Q: A leucine on a target helix sits amid the site, with the side chains of a helical minibinder gathered around it. The target is bacterial stage V sporulation protein S.

Its sequence: MDNEVLKVSGQSSPKLVAGAIASVVRRDGGVSVQAVGAGAVNQAVKAIAIARDYVAPNGIDLVSMPAFFKIDTDDGIKTGIRFFLEPRAPQP

The starting binder: GEEEEEEIEELLEKLKKLQEKLQEVKEKIKEMKKSKNKEEMKKEIKKELKKIQKEFEKLFDRVAHTEELEAIFFRLLIALLYLQSQV

The two are predicted to dock like this:
């Protein structure tokens, strides 16, 4: 089942987004964060950094992998960044 | 205790008001997409979303102690994030 996707904008509060990340990670074991544009990417990265602090007490070592993705919009196709967040796998 | 129950009831009412405000903004965004004055309406909607976001910031630490309140809070917060992405 696909993880929930949190859509972040340049107006989003990094602290609130981090809270949402933590909530979904605790619930589902992972989350995706989507950002289009430099401002949104900035807020997303800040939120991810804060979220690591929120979930560390739960024993969760959150890692992220950014990837390009395309979004169909009324103005055409736009390219954004999607961050895939999940706990770090145990070291063998 | 009774004081904790009053706090929970107060927070539920505040969350209900935030839900109503988010629904109003959702309708404003629909009207914006039909309007000749999109850029002016977008500015007004961004201002309103910023005010709503500040209300979420005020409630963030207060809802953390109650699982039910926290669940409602984050469901509404995800809706806010979506609406912000639309403008």
């Amino acid at each position: 089942m696909d993880n929930e996707v949190l859509k972040v904008s340049g107006q989003s509060s990094p602290k609130l987004v981090a809270g949402a990340i933590a909530s979904v990670v605790r619930r589902d074991g992972g989350v995706s964060v989507q950002a289009v544009g430099a401002g949104a990417v900035n807020q997303a990265v800040k939120a991810i950094a804060i979220a690591r602090d929120y979930v560390a007490p739960n024993g969760i070592d959150l890692v992220s992998m950014p990837a390009f993705f395309k979004i169909d919009t009324d103005d055409g196709i736009k390219t954004g960044i999607r961050f895939f967040l999940e706990p770090r796998a145990p070291q063998p | 205790g009774e004081e904790e129950e009053e706090e929970i009831e107060e927070l539920l009412e505040k969350l209900k008001k935030l839900q109503e405000k988010l629904q109003e903004v959702k309708e404003k965004i629909k009207e914006m997409k039909k309007s000749k004055n999109k850029e002016e309406m977008k500015k007004e909607i961004k201002k309103e979303l910023k005010k709503i976001q500040k209300e979420f910031e005020k409630l963030f630490d207060r809802v953390a102690h109650t699982e039910e309140l926290e669940a409602i809070f984050f469901r509404l917060l995800i809706a806010l994030l979506y609406l912000q992405s639309q403008v």

How do they meet?

A: Binder helices 2 and 3 surround that leucine, target L16, and reach the loop before it and a neighboring strand. Every structure here, and every effect on binding, comes from computation rather than experiment. Each step makes replacements in the parent sequence, the best binder so far.

Q: The first step is F60Q with S85H. Binder F60 rests against target K15, L16, G19 and Y54, while S85 grazes target K7 and S9. Is predicted binding gained or reduced?

A: Reduced, sharply. Q60 hydrogen-bonds to the target K15 backbone and still touches K15 and L16, but leaves G19 and Y54. H85 meets target K7, which binder Y82 releases. Lost nonpolar cover at 60 is a plausible cause, though H85 may contribute.

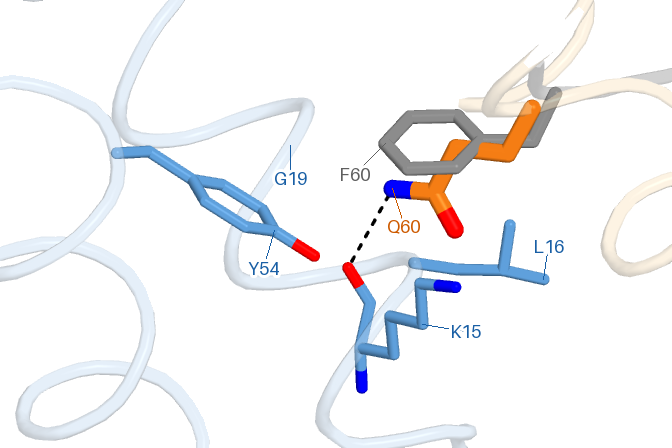
F60Q beside target K15, L16, G19 and Y54, with the old side chain gray, the new one orange and target residues blue. The close-ups each come from a single predicted structure, whose polar contacts are dashed; a bond that most other predictions lack is treated as absent in the text.

Q: Binder I78 lies against target L6, and L81 against target V17. Is I78M with L81D a predicted upgrade?

A: No, a major downgrade. The complex cannot be modelled reliably, so the new contacts are unknown. Aspartate would have to shed water to sit against a valine, which makes it the likelier culprit.

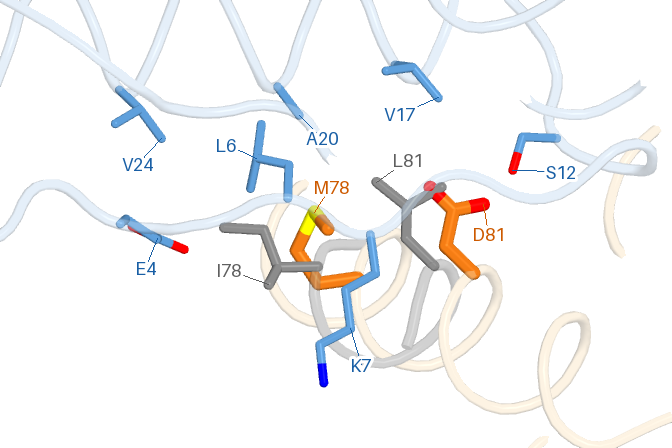
I78M and L81D near target L6, V17 and A20.

Q: Next come L77W and L81Q, replacing leucines that touch target L16 and V17 respectively. Can this variant out-bind the parent sequence in the predictions?

A: No, it falls far short, with no trustworthy binding arrangement. Tryptophan may be too bulky at 77, and glutamine too polar at 81.

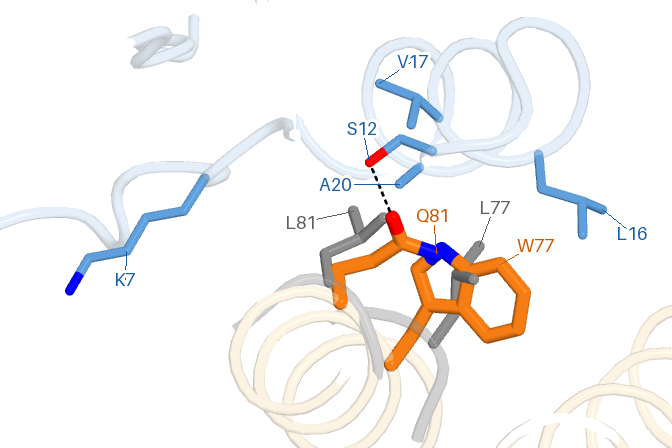
L77W and L81Q near target L16, V17 and A20.

Q: Neither binder K17 nor A71 has a lasting target contact. Choose a label for the predicted effect of K17E with A71D: beneficial, detrimental or neutral.

A: Neutral, so the starting binder remains the parent sequence. Both new acids stay clear of the target, which probably explains the tolerance. Elsewhere, binder I78 picks up target E4.

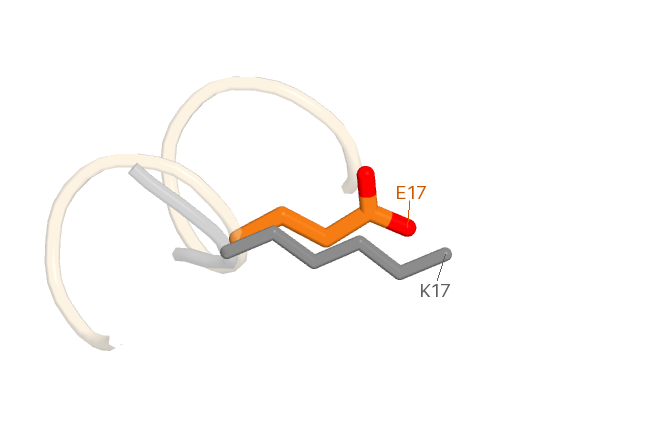
K17E, with no target residue close enough to draw.

Q: Binder F74 covers target G19, A20 and S23, and L81 touches target V17. Does F74T with L81H give better predicted affinity?

A: No, much poorer affinity. T74 hydrogen-bonds to target S23 but uncovers G19 and A20, and H81 still meets V17. Glycine and alanine leave a shallow patch that a broad ring can fill, so threonine may be too small. The more polar histidine may also suit valine poorly.

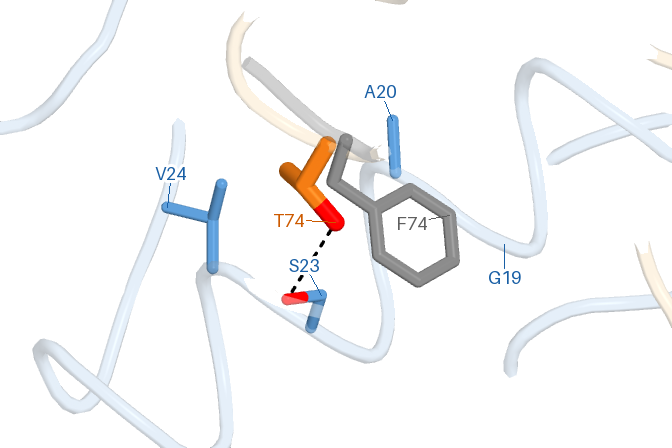
F74T beside target G19, A20, S23 and V24.

Q: Binder K14 has no regular target partner, and Y82 leans on target K7. What's the predicted binding verdict on K14A with Y82D?

A: Favorable: stronger binding, and this becomes the parent sequence. D82 forms a salt bridge with target K7, binder S85 settles against that lysine, and binder F73 reaches target L16. A14 stays off the target. Removing the bulky tyrosine may help the helix seat, so the gain need not come from charge, and neither replacement is isolated.

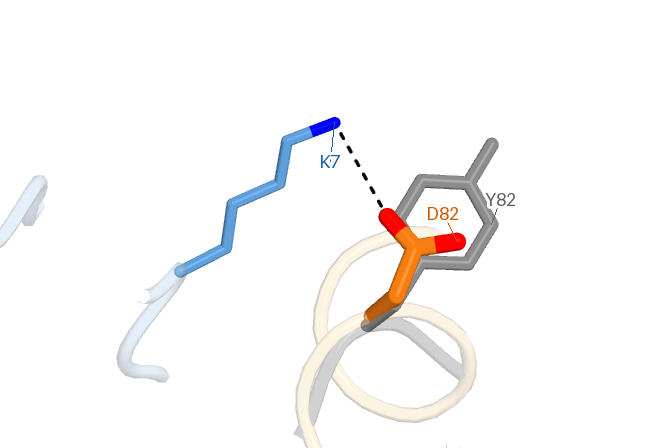
Y82D next to target K7.

Q: Now L81E with S85K, where the old residues touch target V17 and K7 respectively. Is computed binding gained or reduced?

A: Greatly reduced, and no dependable structure emerges. Glutamate would put a charge against target V17, while lysine could repel target K7. Every polar replacement of L81 so far accompanies a large predicted loss, though always alongside another change.

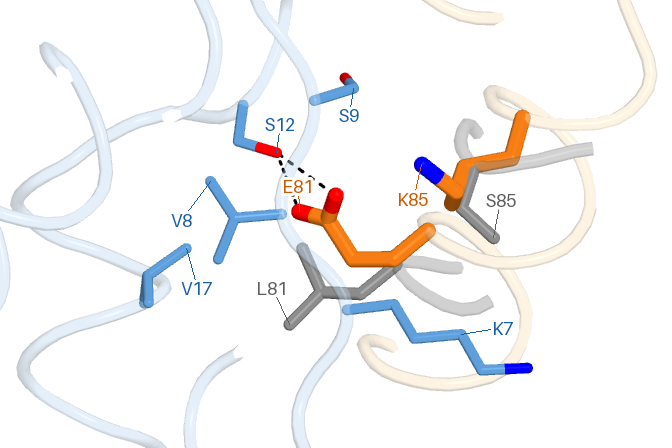
L81E and S85K near target K7, S9, S12 and V17.

Q: Binder E57 hydrogen-bonds to target S13 and touches L16, which binder F73 also contacts. Is E57Q with F73L an upgrade in the model?

A: No, a steep downgrade. Q57 keeps both contacts, but L73 loses hold of target L16. New contacts from binder E70 to target R26 and binder L77 to target A20 do not compensate. The missing ring at 73 seems the likelier cause.

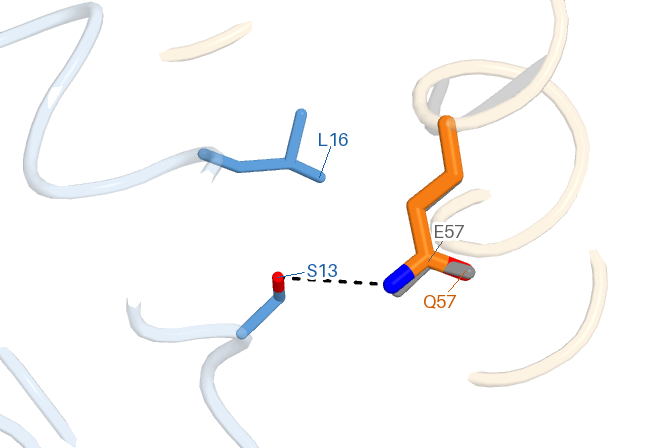
E57Q beside target S13 and L16.

Q: Take F60K with S85V. Binder F60 spans target K15, L16, G19 and Y54, and S85 touches target K7. Is this variant predicted to out-bind the parent sequence?

A: No, it falls short. V85 spreads over target K7, V8 and S9, but K60 retains only L16. Binder D61 loses its salt bridge to target K15, E57 its hydrogen bond to target S13, and K46 its contact with target Q11. A positive charge beside K15 may unsettle helix 2.

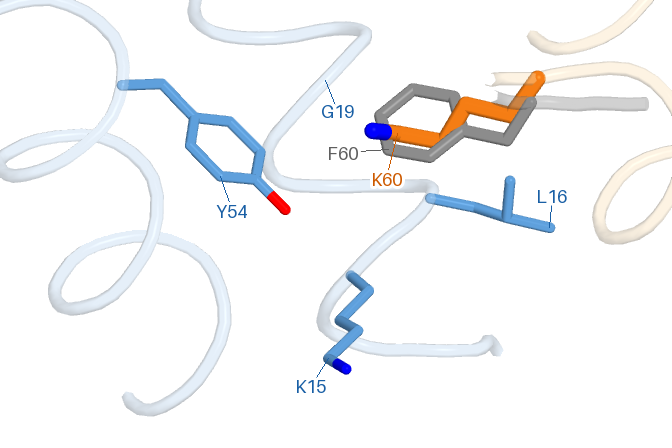
F60K among target K15, L16, G19 and Y54.

Q: Binder F56 sits on target L16, and Q84 skims target S9, Q11 and S12. Is F56Y with Q84I computed to be beneficial, detrimental or neutral?

A: Strongly detrimental. Y56 stays on target L16 and I84 meets Q11. Binder L77 gains target A20, but binder F73 slips off L16. The added hydroxyl may disturb the cluster around that leucine, or isoleucine may suit the polar loop badly.

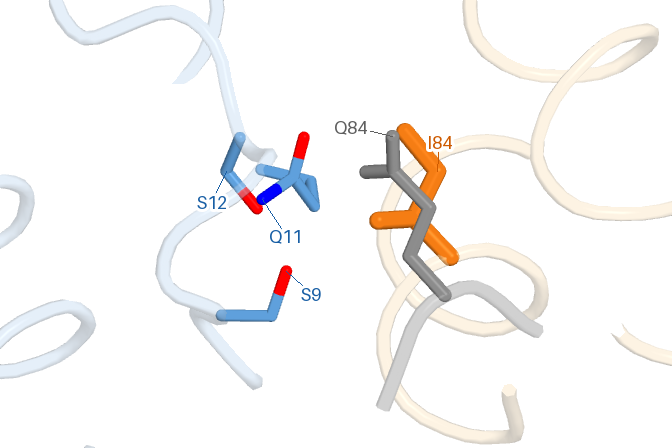
Q84I near target S9, Q11 and S12.

Q: Binder F74 lies over target G19, A20 and S23, with L77 on target L16. Does F74Y with L77V improve on the parent sequence's predicted affinity?

A: Yes, better affinity, and both replacements carry forward. Y74 and V77 keep the same partners, and binder Q84 settles against target Q11. Binder F60 loses target L16 and G19, and binder D61 its salt bridge to target K15. The contacts do not readily explain the gain; perhaps the smaller valine lets the helix fit more comfortably.

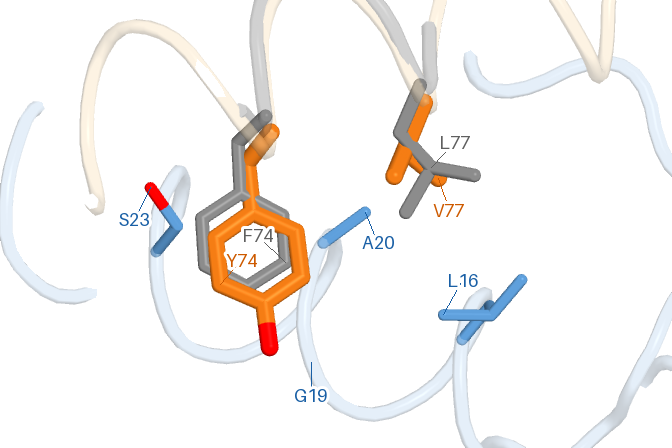
F74Y and L77V against target L16, G19, A20 and S23.

Q: Binder F60 now touches target K15 and Y54, and D82 pairs with target K7. What's the computed verdict on F60Y with D82E?

A: Indifferent: no real change. Y60 keeps both contacts and adds a hydrogen bond to target Y54, while E82 lies along K7 and preserves the salt bridge. The extra bond may merely replace one with water.

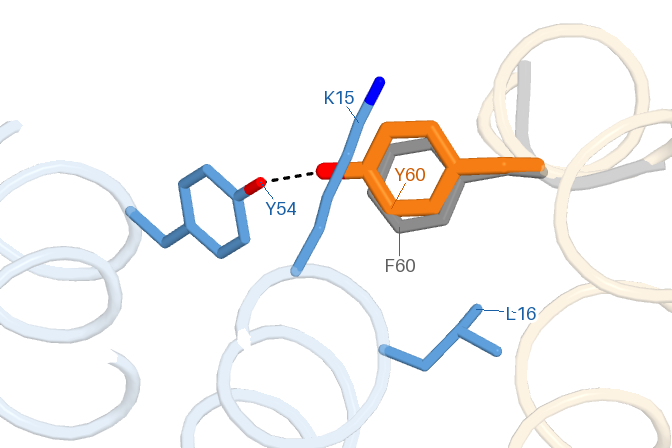
F60Y beside target K15, L16 and Y54.

Q: Next are F56M, at a residue touching target L16, and Y74F, at the ring over target G19, A20 and S23. Is predicted binding gained or reduced?

A: Neither; it's about unchanged. Both keep their partners. Binder E57 packs against target S13, F60 regains target G19, and D61 pairs with target K15 again. Methionine apparently supplies enough nonpolar surface at 56. The hydroxyl at 74 looks dispensable, hinting that V77 drives the preceding gain, although F56M clouds the comparison.

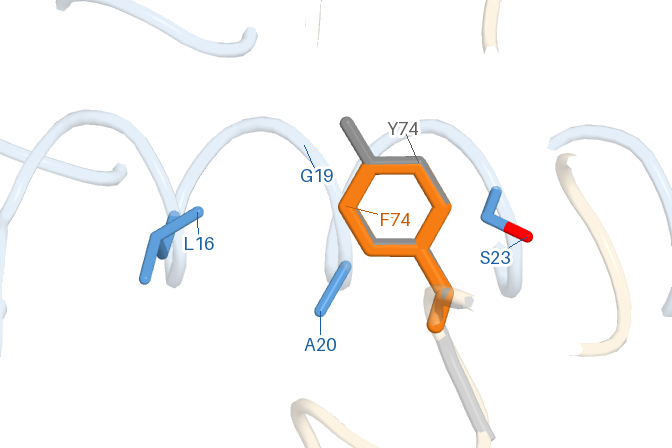
Y74F by target L16, G19, A20 and S23.

Q: Is F60M with D82T a predicted upgrade, given that F60 contacts target K15 and Y54 and D82 bridges to target K7?

A: No, more of a sidegrade. M60 holds both partners, T82 only brushes target K7, and binder Q84 leaves target Q11. Position 60 seems to need nonpolar bulk rather than a ring, and the salt bridge at 82 appears optional.

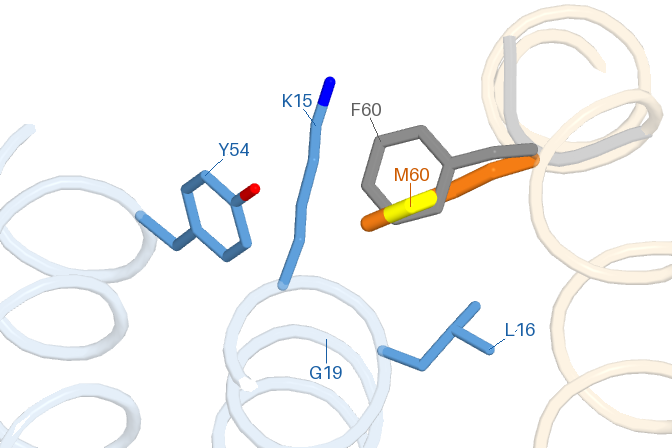
F60M among target K15, L16, G19 and Y54.

Q: Binder K33 hardly reaches target D74, while Q84 touches target Q11 and hydrogen-bonds to S12. Can K33Y with Q84S out-bind the parent sequence in the model?

A: No, it ties. Y33 stays marginal, S84 merely grazes target S9, and binder K38 gains a salt bridge to target D74. The loop contacts at 84 may be worth little, or the new bridge may offset their loss.

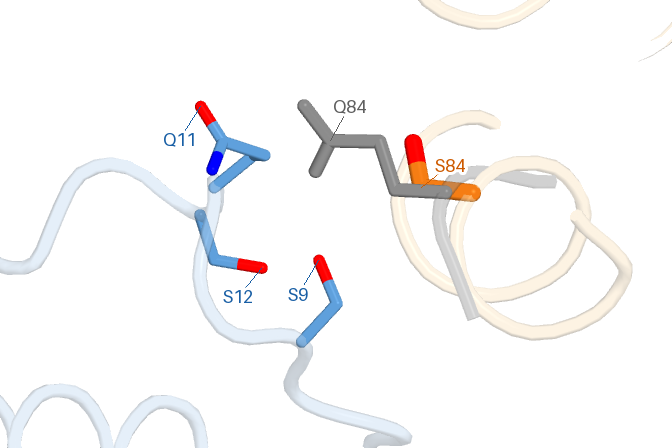
Q84S near target S9, Q11 and S12.

Q: Binder E57 bonds to target S13 and touches L16, while V87 skims target Q11. Which predicted label fits E57S with V87L: beneficial, detrimental or neutral?

A: Neutral. S57 loses the hydrogen bond and scarcely reaches target L16, and L87 has no stable partner. E57 therefore seems expendable, which strengthens the suspicion that F73L causes the earlier loss.

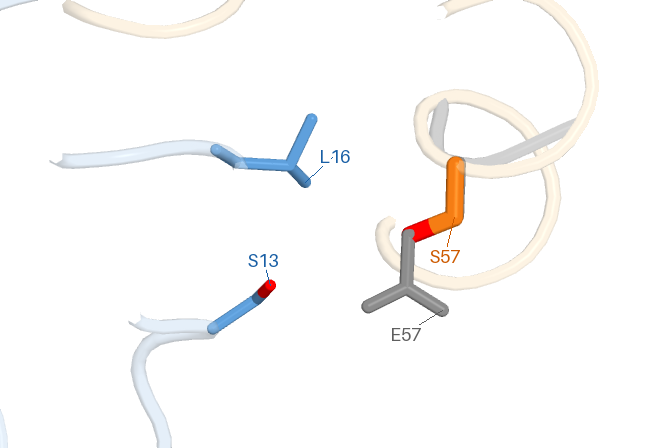
E57S beside target S13 and L16.

Q: Binder Q53 hydrogen-bonds to the backbone of target Q11 and S13 and nestles against S12, S13 and L16. V87 just brushes target Q11. Does Q53H with V87A give better predicted affinity?

A: No, far poorer affinity. H53 keeps the packing and the S13 bond but loses the bond to Q11, and A87 makes no lasting contact. Binder E57 loses its bond to target S13 and binder Q84 its hold on the loop, although binder F60 regains target L16. Glutamine's amide can donate and accept hydrogen bonds in a geometry that histidine probably cannot match. With 87 so peripheral, Q53H is the likelier cause.

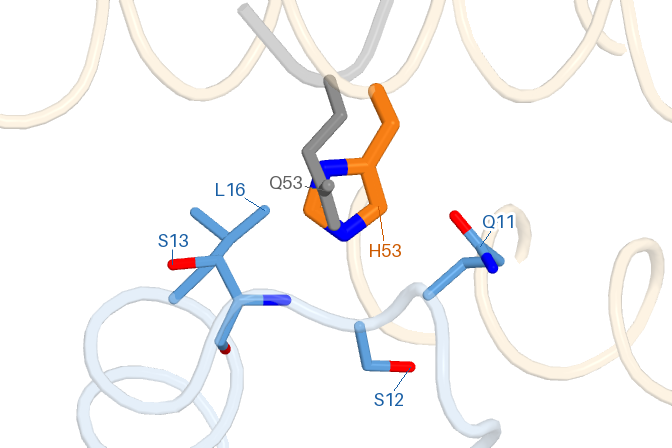
Q53H against target Q11, S12, S13 and L16.

Q: Now F60M comes with D82S, again replacing the contacts to target K15 and Y54 and the bridge to target K7. What's the predicted verdict?

A: Indifferent: binding stays similar. M60 keeps both partners, and S82 hardly meets target K7. Aspartate, glutamate, threonine and serine all serve at 82, suggesting that removing tyrosine matters more than adding charge.

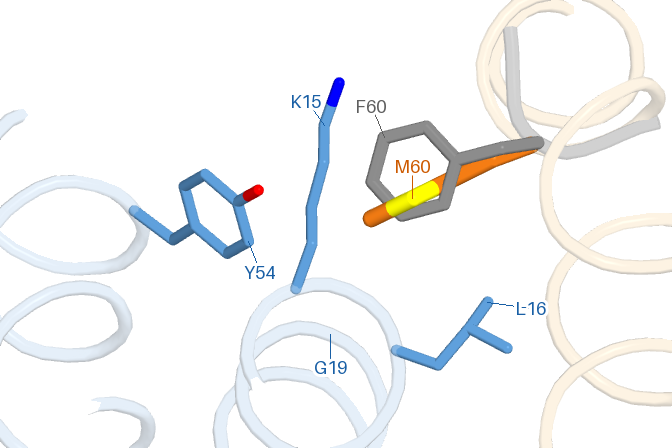
F60M next to target K15, L16, G19 and Y54.

Q: Binder K33 lies just within reach of target D74, and K46 rests on target Q11. With K33R and K46E, is predicted binding gained or reduced?

A: Neither; it's essentially unchanged. R33 and E46 have no persistent target contacts, and binder Q84 leaves target Q11. These contacts at the rim probably contribute little.

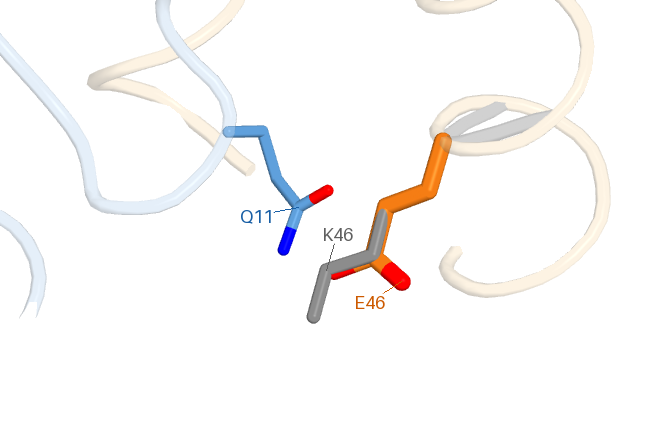
K46E near target Q11.

Q: Which design stands best overall?

A: The one carrying K14A, F74Y, L77V and Y82D. It is predicted to bind better than the starting binder, with a confidently modelled interface.

Its sequence: GEEEEEEIEELLEALKKLQEKLQEVKEKIKEMKKSKNKEEMKKEIKKELKKIQKEFEKLFDRVAHTEELEAIFYRLVIALLDLQSQV

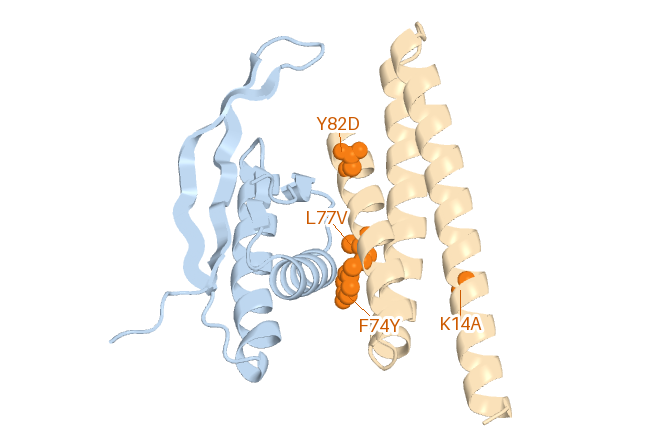
The final complex, with the target pale blue, the binder pale orange and side chains that differ from the start as orange spheres.

Q: What does this target want from a binder?

A: The replacements come in pairs, so individual roles are inferred. The predictions favor a nonpolar cluster around target L16: phenylalanine or methionine at binder position 56, phenylalanine at 73 and a compact valine at 77. They favor leucine at 81 against target V17, with I78 retained on target L6, and an aromatic ring at 74 over target G19, A20 and S23. Position 60 takes phenylalanine, tyrosine or methionine against target K15 and Y54.

Among polar contacts, they favor keeping Q53 bonded to the target loop's backbone, and a small polar or acidic residue at 82 beside target K7. Binder positions 33, 46, 57 and 87 look permissive, and 84 accepts serine.

They disfavor polar or charged residues at 81, glutamine or lysine at 60, histidine at 53, and shrinking the rings at 73 or 74. Tryptophan at 77, tyrosine at 56 and isoleucine at 84 are also suspect. Extra hydrogen bonds do not appear to repay lost nonpolar packing.